Following a minibinder along a WRKY domain, one mutation at a time

The target is a WRKY domain-containing protein from Pentapetalae, a large group of flowering plants. The binder is a minibinder of 64 residues.

Target sequence: MASSSDLGEIINAPAPELKEQRIILKTKSEVDVLDDGYKWRKYGKKMVKSSPYPRNYYKCSAYGCPVKKRVERDRDDPAYVITTYDGIHTHSVPT
Starting binder sequence: EEEEEEAIAYAIRLALRIFKKNKFPPSYISIIIRRSKKGTRTYYISIRKKNGSPFITITIKKIQ

The two are predicted to dock like this:
């Protein structure tokens, strides 16, 4: 993939303009909330009848940024956390 | 198209950032890109251990 010398620059590169994309990450983790480098404000929690695990809703804290994410445990394999991102960040990853 | 390549690159960077920031165990990063044949263009990307299940699986979908 990327060379080892450039990995840090690639990881921290500014977000490109992305249109109408939904990104779904299924991550094996014992920790419920993963650090993705962005700042978030929780704005909701929903208990889904078909799952014993709640769905938590977050909005990006940056001014004018439309990005939202949802975080929940996978009902079918609770070792995994499902994080769904909707929208395009209007800014780089905060330092 | 270029938009799709940019979306894939962005999603990989996001996953690698999560991998680094949450100090996942030392492992190999193997990225396998597969396009879904089911309707809209869906890409599956995995970051995995050498001999185990993936740490992070990425699905990219176009929002209607």
């Amino acid at each position: 993939m990327a060379s080892s010398s450039d990995l840090g620059e690639i990881i921290n590169a500014p977000a490109p303009e992305l249109k109408e994309q939904r990104i779904i990450l299924k991550t094996k983790s014992e920790v419920d909330v993963l650090d993705d480098g962005y700042k978030w404000r929780k704005y909701g929690k929903k208990m889904v009848k078909s799952s014993p695990y709640p769905r938590n809703y977050y909005k990006c804290s940056a001014y004018g940024c439309p990005v939202k994410k949802r975080v929940e445990r996978d009902r079918d394999d609770p070792a995994y956390v499902i994080t769904t991102y909707d929208g395009i960040h209007t800014h780089s990853v905060p330092t | 198209e270029e938009e799709e390549e940019e979306a894939i690159a962005y999603a990989i960077r996001l996953a690698l950032r999560i991998f680094k920031k949450n100090k996942f165990p030392p492992s190999y990063i193997s990225i396998i890109i597969r396009r879904s044949k089911k309707g809209t263009r869906t890409y599956y990307i995995s970051i995995r251990k050498k001999n185990g299940s993936p740490f992070i699986t990425i699905t990219i979908k176009k929002i209607q």

The modeled site centers on the target's strand from R22 to K28, with the loop from L34 to Y38 beside it and Y85 and V93 nearby. The starting binder meets it in two ways. Its third strand lies along the target's strand, and F55, T57 and T59 trade backbone H-bonds with the target's K28, K26 and I24. Its first helix sets Y10, A11 and L14 against nonpolar target residues such as I23 and L25, while R17, I18, K21 and N22 reach the target's loop.

Structures and outcomes alike are computed, not measured: each verdict on binding is a prediction that rests on scoring a modeled interface. Every trial changes the best design so far and is compared with it, and mutations are carried forward only when the prediction improves.

The first trial is P54G. P54 sits in the loop before the third strand, where its backbone H-bonds to the target's Y80. The variant is predicted to bind worse, so P54 stays. G54 hardly meets Y80, and the neighboring S53 loses its H-bond to the target's K28. Glycine has no side chain to offer Y80, which may be part of the reason.

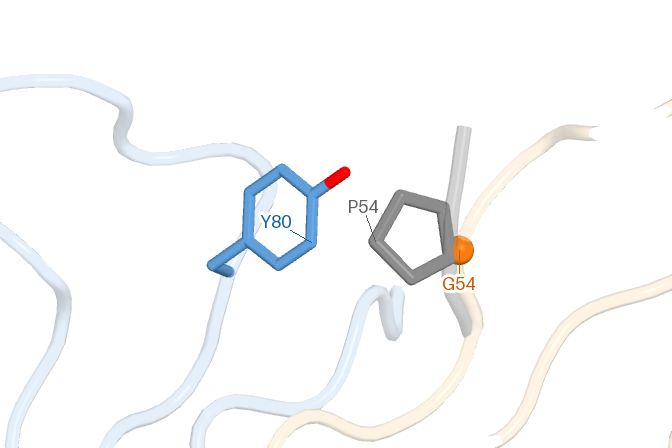
Close-up of P54G beside the target's Y80, with the old side chain in gray, the new one in orange and the target's residue in blue. Here and below, any dashes link polar atoms that lie close in one sampled model; the discussion ignores those that don't recur across predictions.

The next trial is R17H, on the helix. The side chain of R17 H-bonds to the backbone of the target's I11 and packs against I11, D36 and V93. Histidine comes out behind in the prediction, and R17 is kept. H17 still packs on D36 and V93 and H-bonds to the backbone of D36, but it loses I11, and K21 loses its packing on the target's G37. Histidine is shorter than arginine, which may explain the lost reach to I11, though not necessarily the outcome.

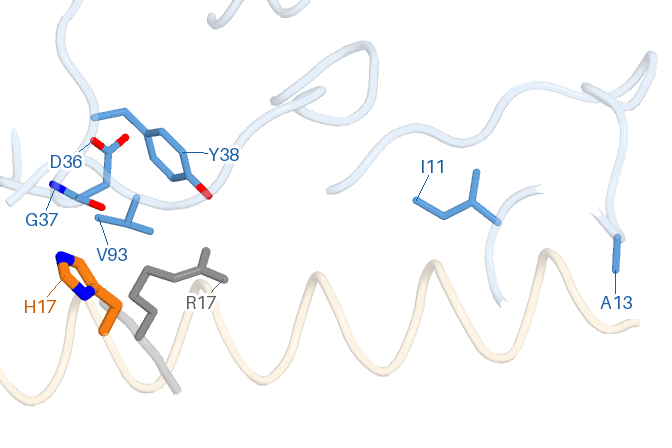
Close-up of R17H with the target's I11, A13, D36, G37, Y38 and V93.

The same position is tried again with R17M, which removes the charge along with the H-bond to I11. This time the prediction is about level with the best design so far, and the mutation is not carried forward. M17 keeps D36 and V93 but loses I11, K21 again loses G37, and L14 gains the target's Y38. Those shared losses therefore cannot alone explain histidine's result. Methionine is long and nonpolar, which probably suits V93.

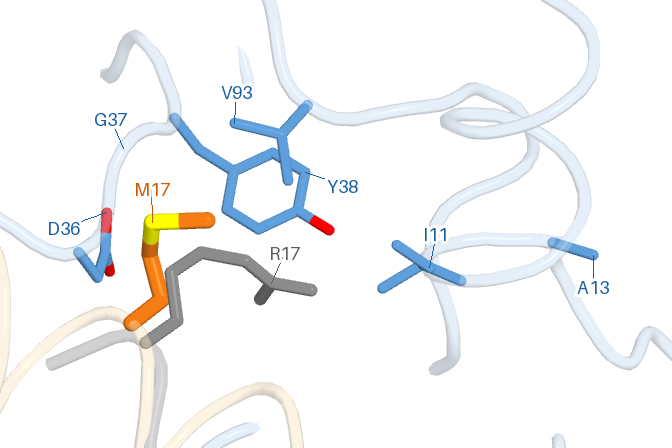
Close-up of R17M with the target's I11, A13, D36, G37, Y38 and V93.

N22I comes next, further along the helix. N22 packs on the target's L34, and its side chain H-bonds to the backbone of D35. The variant is predicted to bind far worse, and N22 remains. The model gives no trustworthy placement for it, so new contacts cannot be read. A likely reason is polarity, since the side chain of isoleucine cannot form an H-bond.

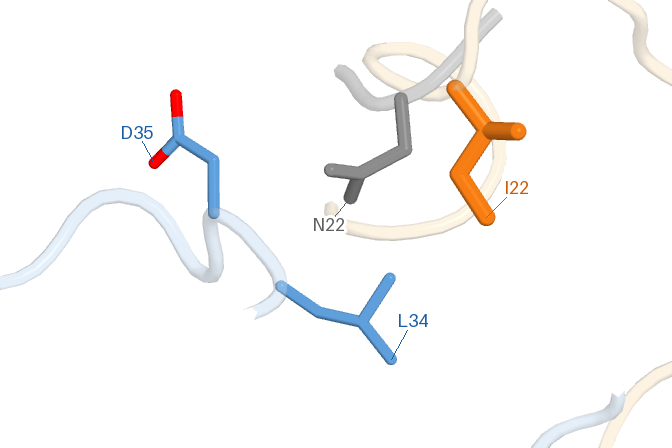
Close-up of N22I, laid onto the earlier design's pose, with the target's L34 and D35.

Another trial joins two mutations, I56M/K61P. I56, in the third strand, packs on the target's T27. K61, in the loop after it, pairs backbone to backbone with R22 and packs on I24. The double variant comes out ahead in the prediction, and both mutations are carried forward. M56 still packs on T27, while P61 makes a backbone H-bond to Q21 and packs on R22. Elsewhere, the side chain of Y10 gains an H-bond to the backbone of the target's H89, S53 loses K28, and I63 loses its backbone pairing with E20. The contacts do not show which mutation matters more.

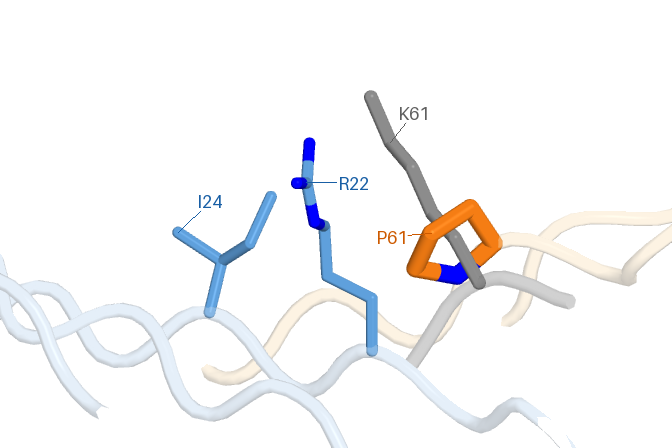
Close-up of K61P with the target's R22 and I24.

M56E then tests the new methionine, which packs on the target's T27. Glutamate is predicted to bind far worse, so M56 stays. No reliable pose emerges for the variant. The likely reason is that a charged side chain is a poor substitute for a nonpolar one in this packing.

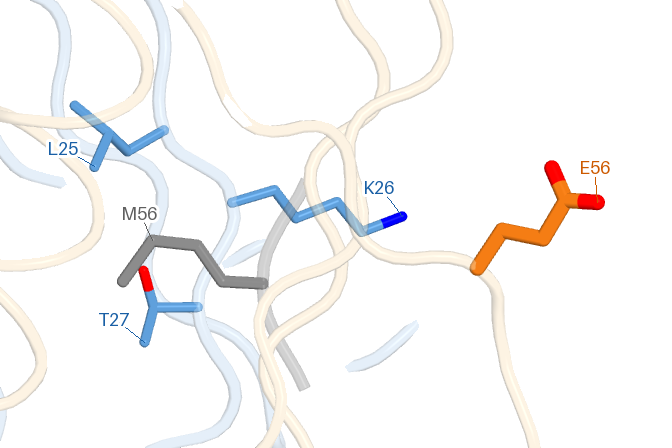
Close-up of M56E, laid onto the earlier design's pose, with the target's L25, K26 and T27.

Y10K/I58K changes the helix and the strand together. Y10 packs on the target's I23 and I88, and its side chain H-bonds to the backbone of H89; I58 packs on L25. The pair falls far behind in the prediction and is dropped. Again the model settles on no dependable pose. Both lysines put charge where nonpolar packing was, a plausible cause, but the trial cannot say which does more harm.

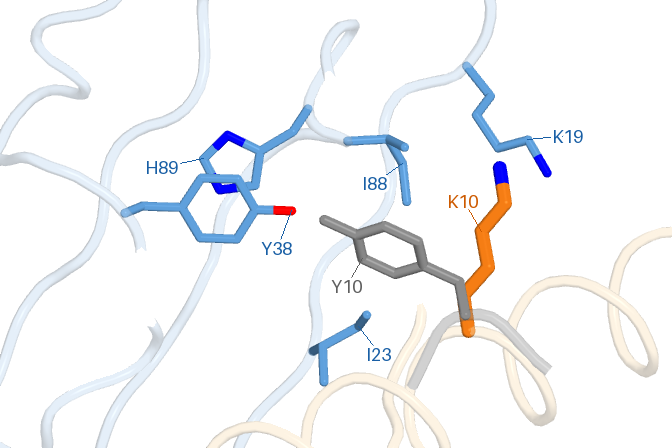
Close-up of Y10K, laid onto the earlier design's pose, with the target's K19, I23, Y38, I88 and H89.

In E3G/F24Y, E3 lies near the start of the helix and only grazes the target's K19, while F24, in the loop after the helix, packs on T27. The prediction hardly moves, and neither mutation is kept. G3 brushes L18, and Y24 lightly meets K28, S29 and L34. Tyrosine is aromatic and close to phenylalanine in size, which may be why little changes, though two small effects could also cancel.

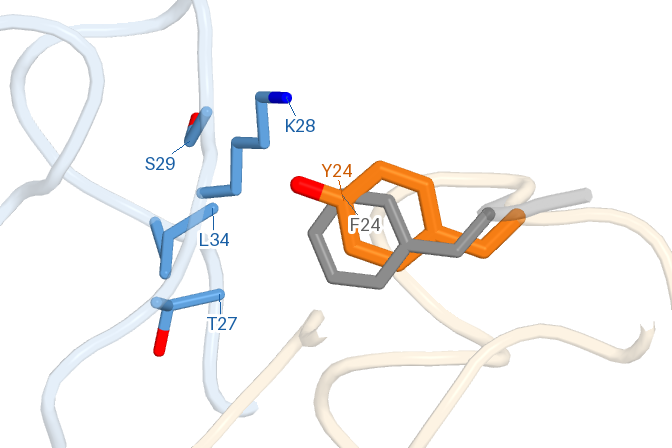
Close-up of F24Y with the target's T27, K28, S29 and L34.

A11I/P61K follows. A11 packs on the target's I23 from the helix, and P61 holds Q21 through a backbone H-bond and packs on R22. The variant is predicted to bind far worse, so A11 and P61 remain. The whole pose shifts. I11 still packs on I23, K61 pairs with the backbone of R22 and packs on I24, F24 gains L34 and I60 gains Q21. In exchange, A7 loses Q21, and Y10 loses both I88 and H89. Isoleucine's extra bulk may push the helix away, but the two mutations cannot be separated.

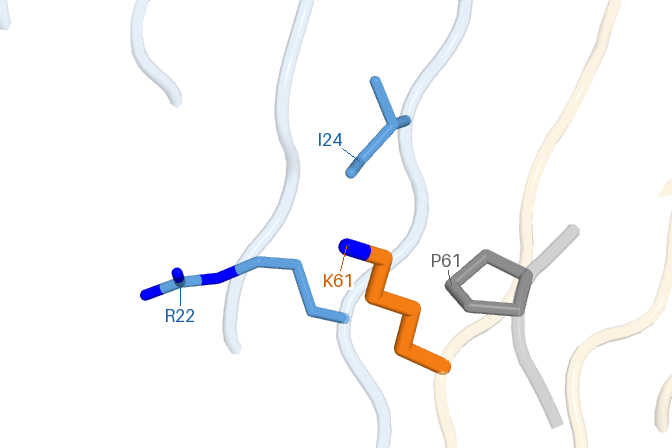
Close-up of P61K with the target's R22 and I24.

The trial of F55V works on the third strand, where F55 pairs backbone to backbone with the target's K28. Valine comes out ahead in the prediction and joins the best design so far. V55 keeps the same pairing, and F24 now packs on the target's L34 as well. That added contact may help, but the contacts give no firm explanation for the gain.

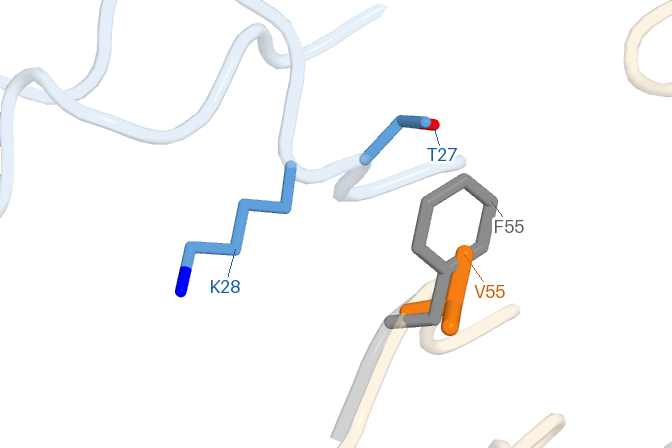
Close-up of F55V with the target's T27 and K28.

A15G/K21R returns to the helix. A15 has no steady contact with the target, and K21 packs on D35. The variant comes out behind in the prediction, and both old residues stay. R21 packs on D35 and G37 and forms a salt bridge with D35, and G15 grazes L25, yet L14 loses its packing on L25. Losing that nonpolar contact may outweigh the added charge pair, though neither mutation can be singled out.

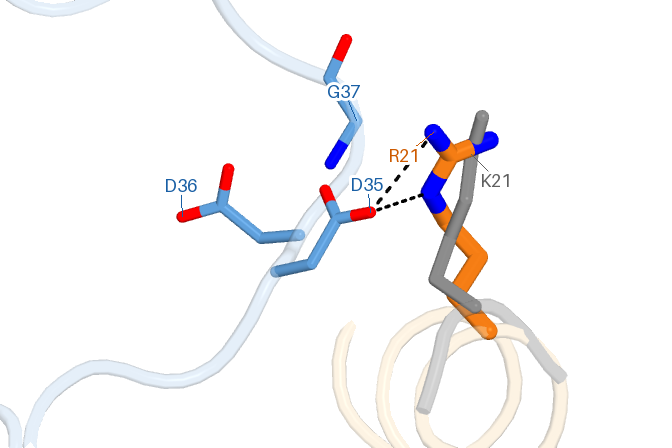
Close-up of K21R with the target's D35, D36 and G37.

I58V trims a strand residue that packs on the target's L25. It is predicted to bind worse, and I58 is retained. V58 still packs on L25, and L14 gains I23, but Y10 loses its H-bond to H89 and F24 loses L34. Valine is smaller than isoleucine, so it probably covers L25 less well.

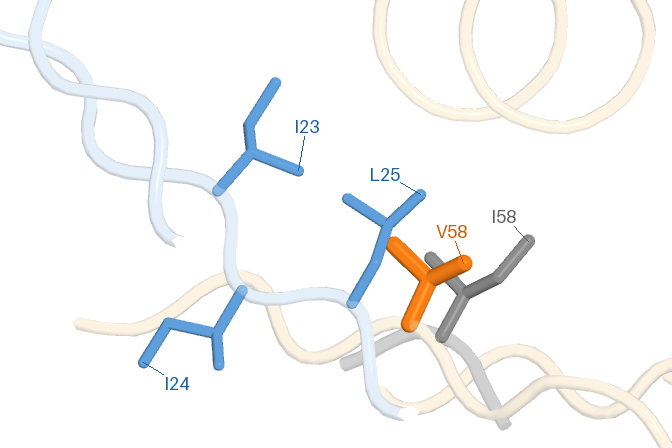
Close-up of I58V with the target's I23, I24 and L25.

E3R/I18T pairs two helix positions. E3 has no steady contact here, while I18 packs on the target's L34 and D36. The prediction puts the variant behind, and neither mutation is kept. R3 packs on E17 and forms a salt bridge with it, but T18 keeps only L34, and F24 loses L34. Threonine is smaller and more polar than isoleucine, a likely handicap, although this trial alone cannot assign the blame.

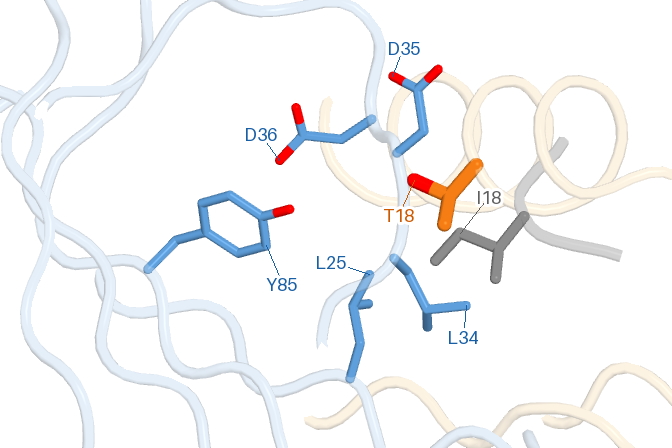
Close-up of I18T, from the trial with E3R, with the target's L25, L34, D35, D36 and Y85.

I18T is then tried by itself, against the same packing on L34 and D36. It too is predicted to bind worse, and I18 stays. T18 holds L34 and gives up D36. With no partner involved, the loss belongs to threonine, probably because it offers less nonpolar surface.

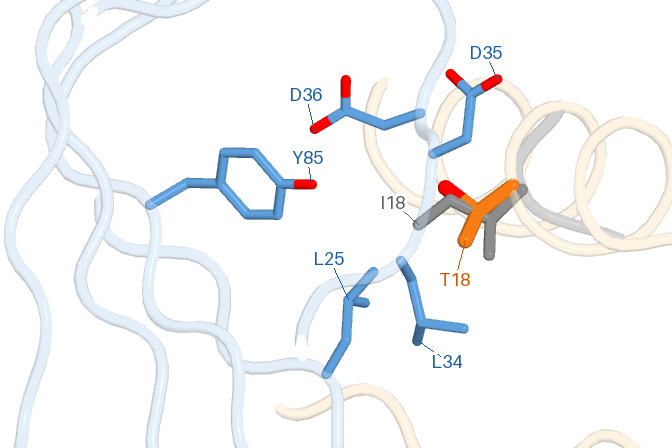
Close-up of I18T on its own, with the target's L25, L34, D35, D36 and Y85.

I60Q changes a residue near the end of the third strand that only lightly touches the target's Q21 and R22. Even so, the variant is predicted to bind far worse, and I60 remains. Q60 still brushes R22, while Y10 loses H89, L14 loses L25 and P61 loses R22. Glutamine's polarity may disturb more than its own spot, but the direct contacts do not explain so large a drop.

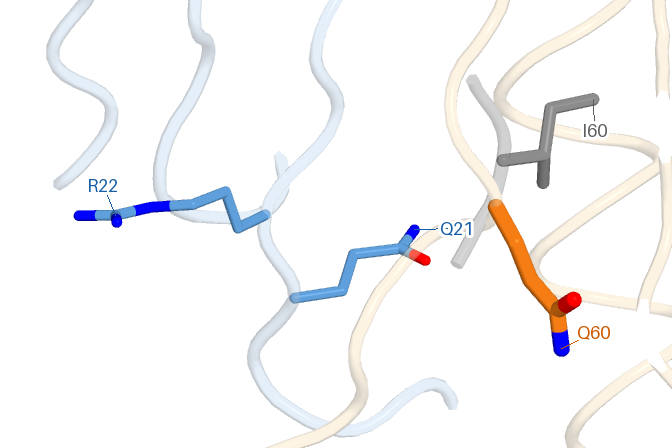
Close-up of I60Q with the target's Q21 and R22.

R17K revisits the helix position that, in the best design so far, packs on the target's D36 and V93. Lysine comes out behind in the prediction, so arginine is kept. K17 packs only on V93. Since the positive charge is preserved, charge alone seems not to be enough here; the lost packing on D36 is a possible cause.

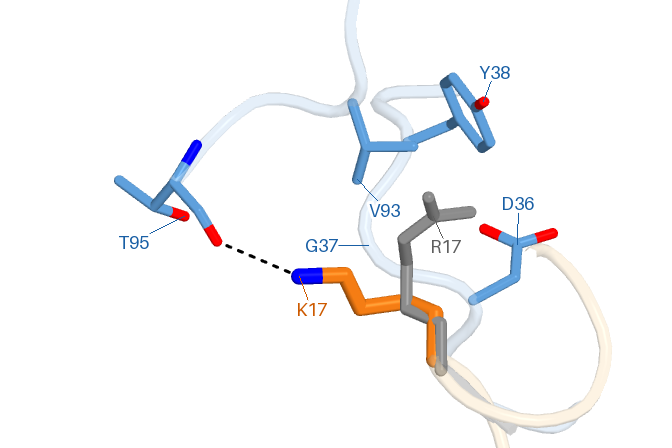
Close-up of R17K with the target's D36, G37, Y38, V93 and T95.

E6R/I18T combines a helix residue that barely reaches the target's L18 with the familiar I18, which packs on L34 and D36. The double variant is predicted to bind worse and is set aside. R6 touches L18 no more firmly, T18 keeps only L34, and F24 loses L34. This agrees with the result for I18T alone, while the separate effect of E6R stays unknown.

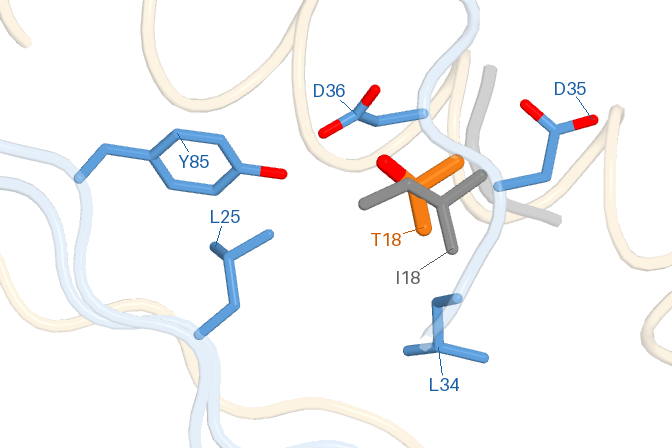
Close-up of I18T, from the trial with E6R, with the target's L25, L34, D35, D36 and Y85.

The overall best is the starting design with F55V, I56M and K61P, and it is predicted to bind far better than the start.

Final binder sequence: EEEEEEAIAYAIRLALRIFKKNKFPPSYISIIIRRSKKGTRTYYISIRKKNGSPVMTITIPKIQ

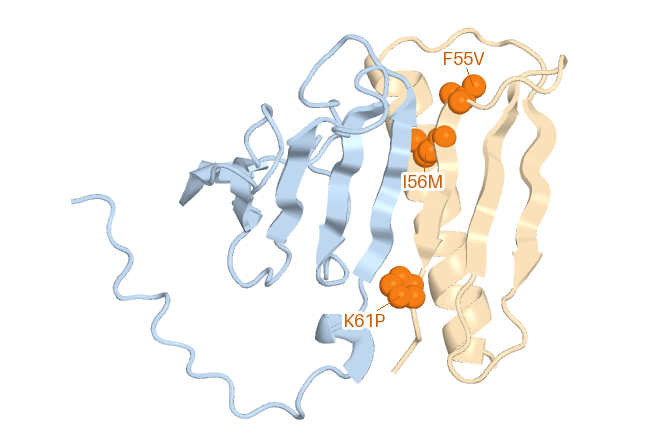
The whole final complex, with the target in pale blue, the binder in pale orange and the side chains that differ from the start as orange spheres.

What does this target want from a binder? The predictions favor a strand laid along the target's strand, with V55, T57 and T59 pairing through their backbones. Between them, position 56 needs a nonpolar side chain and tolerates no glutamate, and position 58 does better with isoleucine than with the smaller valine. I60 should stay nonpolar despite its light contact. On the helix, I18 is favored over threonine, and N22 should keep a polar side chain that can H-bond to the backbone of the target's D35. Position 17 accepts arginine or methionine about equally, but not histidine or lysine, so length and packing seem to count for more than charge. P54 is preferred to glycine in the loop.

Other lessons are less certain because mutations came together. Y10 and A11 probably belong to the nonpolar core of the contact, so lysine at 10 and extra bulk at 11 look risky. Proline at 61 arrived with M56 and was only reversed alongside A11I, so its own share is unknown. Arginine at 21 gained a salt bridge without a better prediction, but A15G was present too. On this site, the predictions favor well-fitted nonpolar packing and kept backbone pairing over added charge.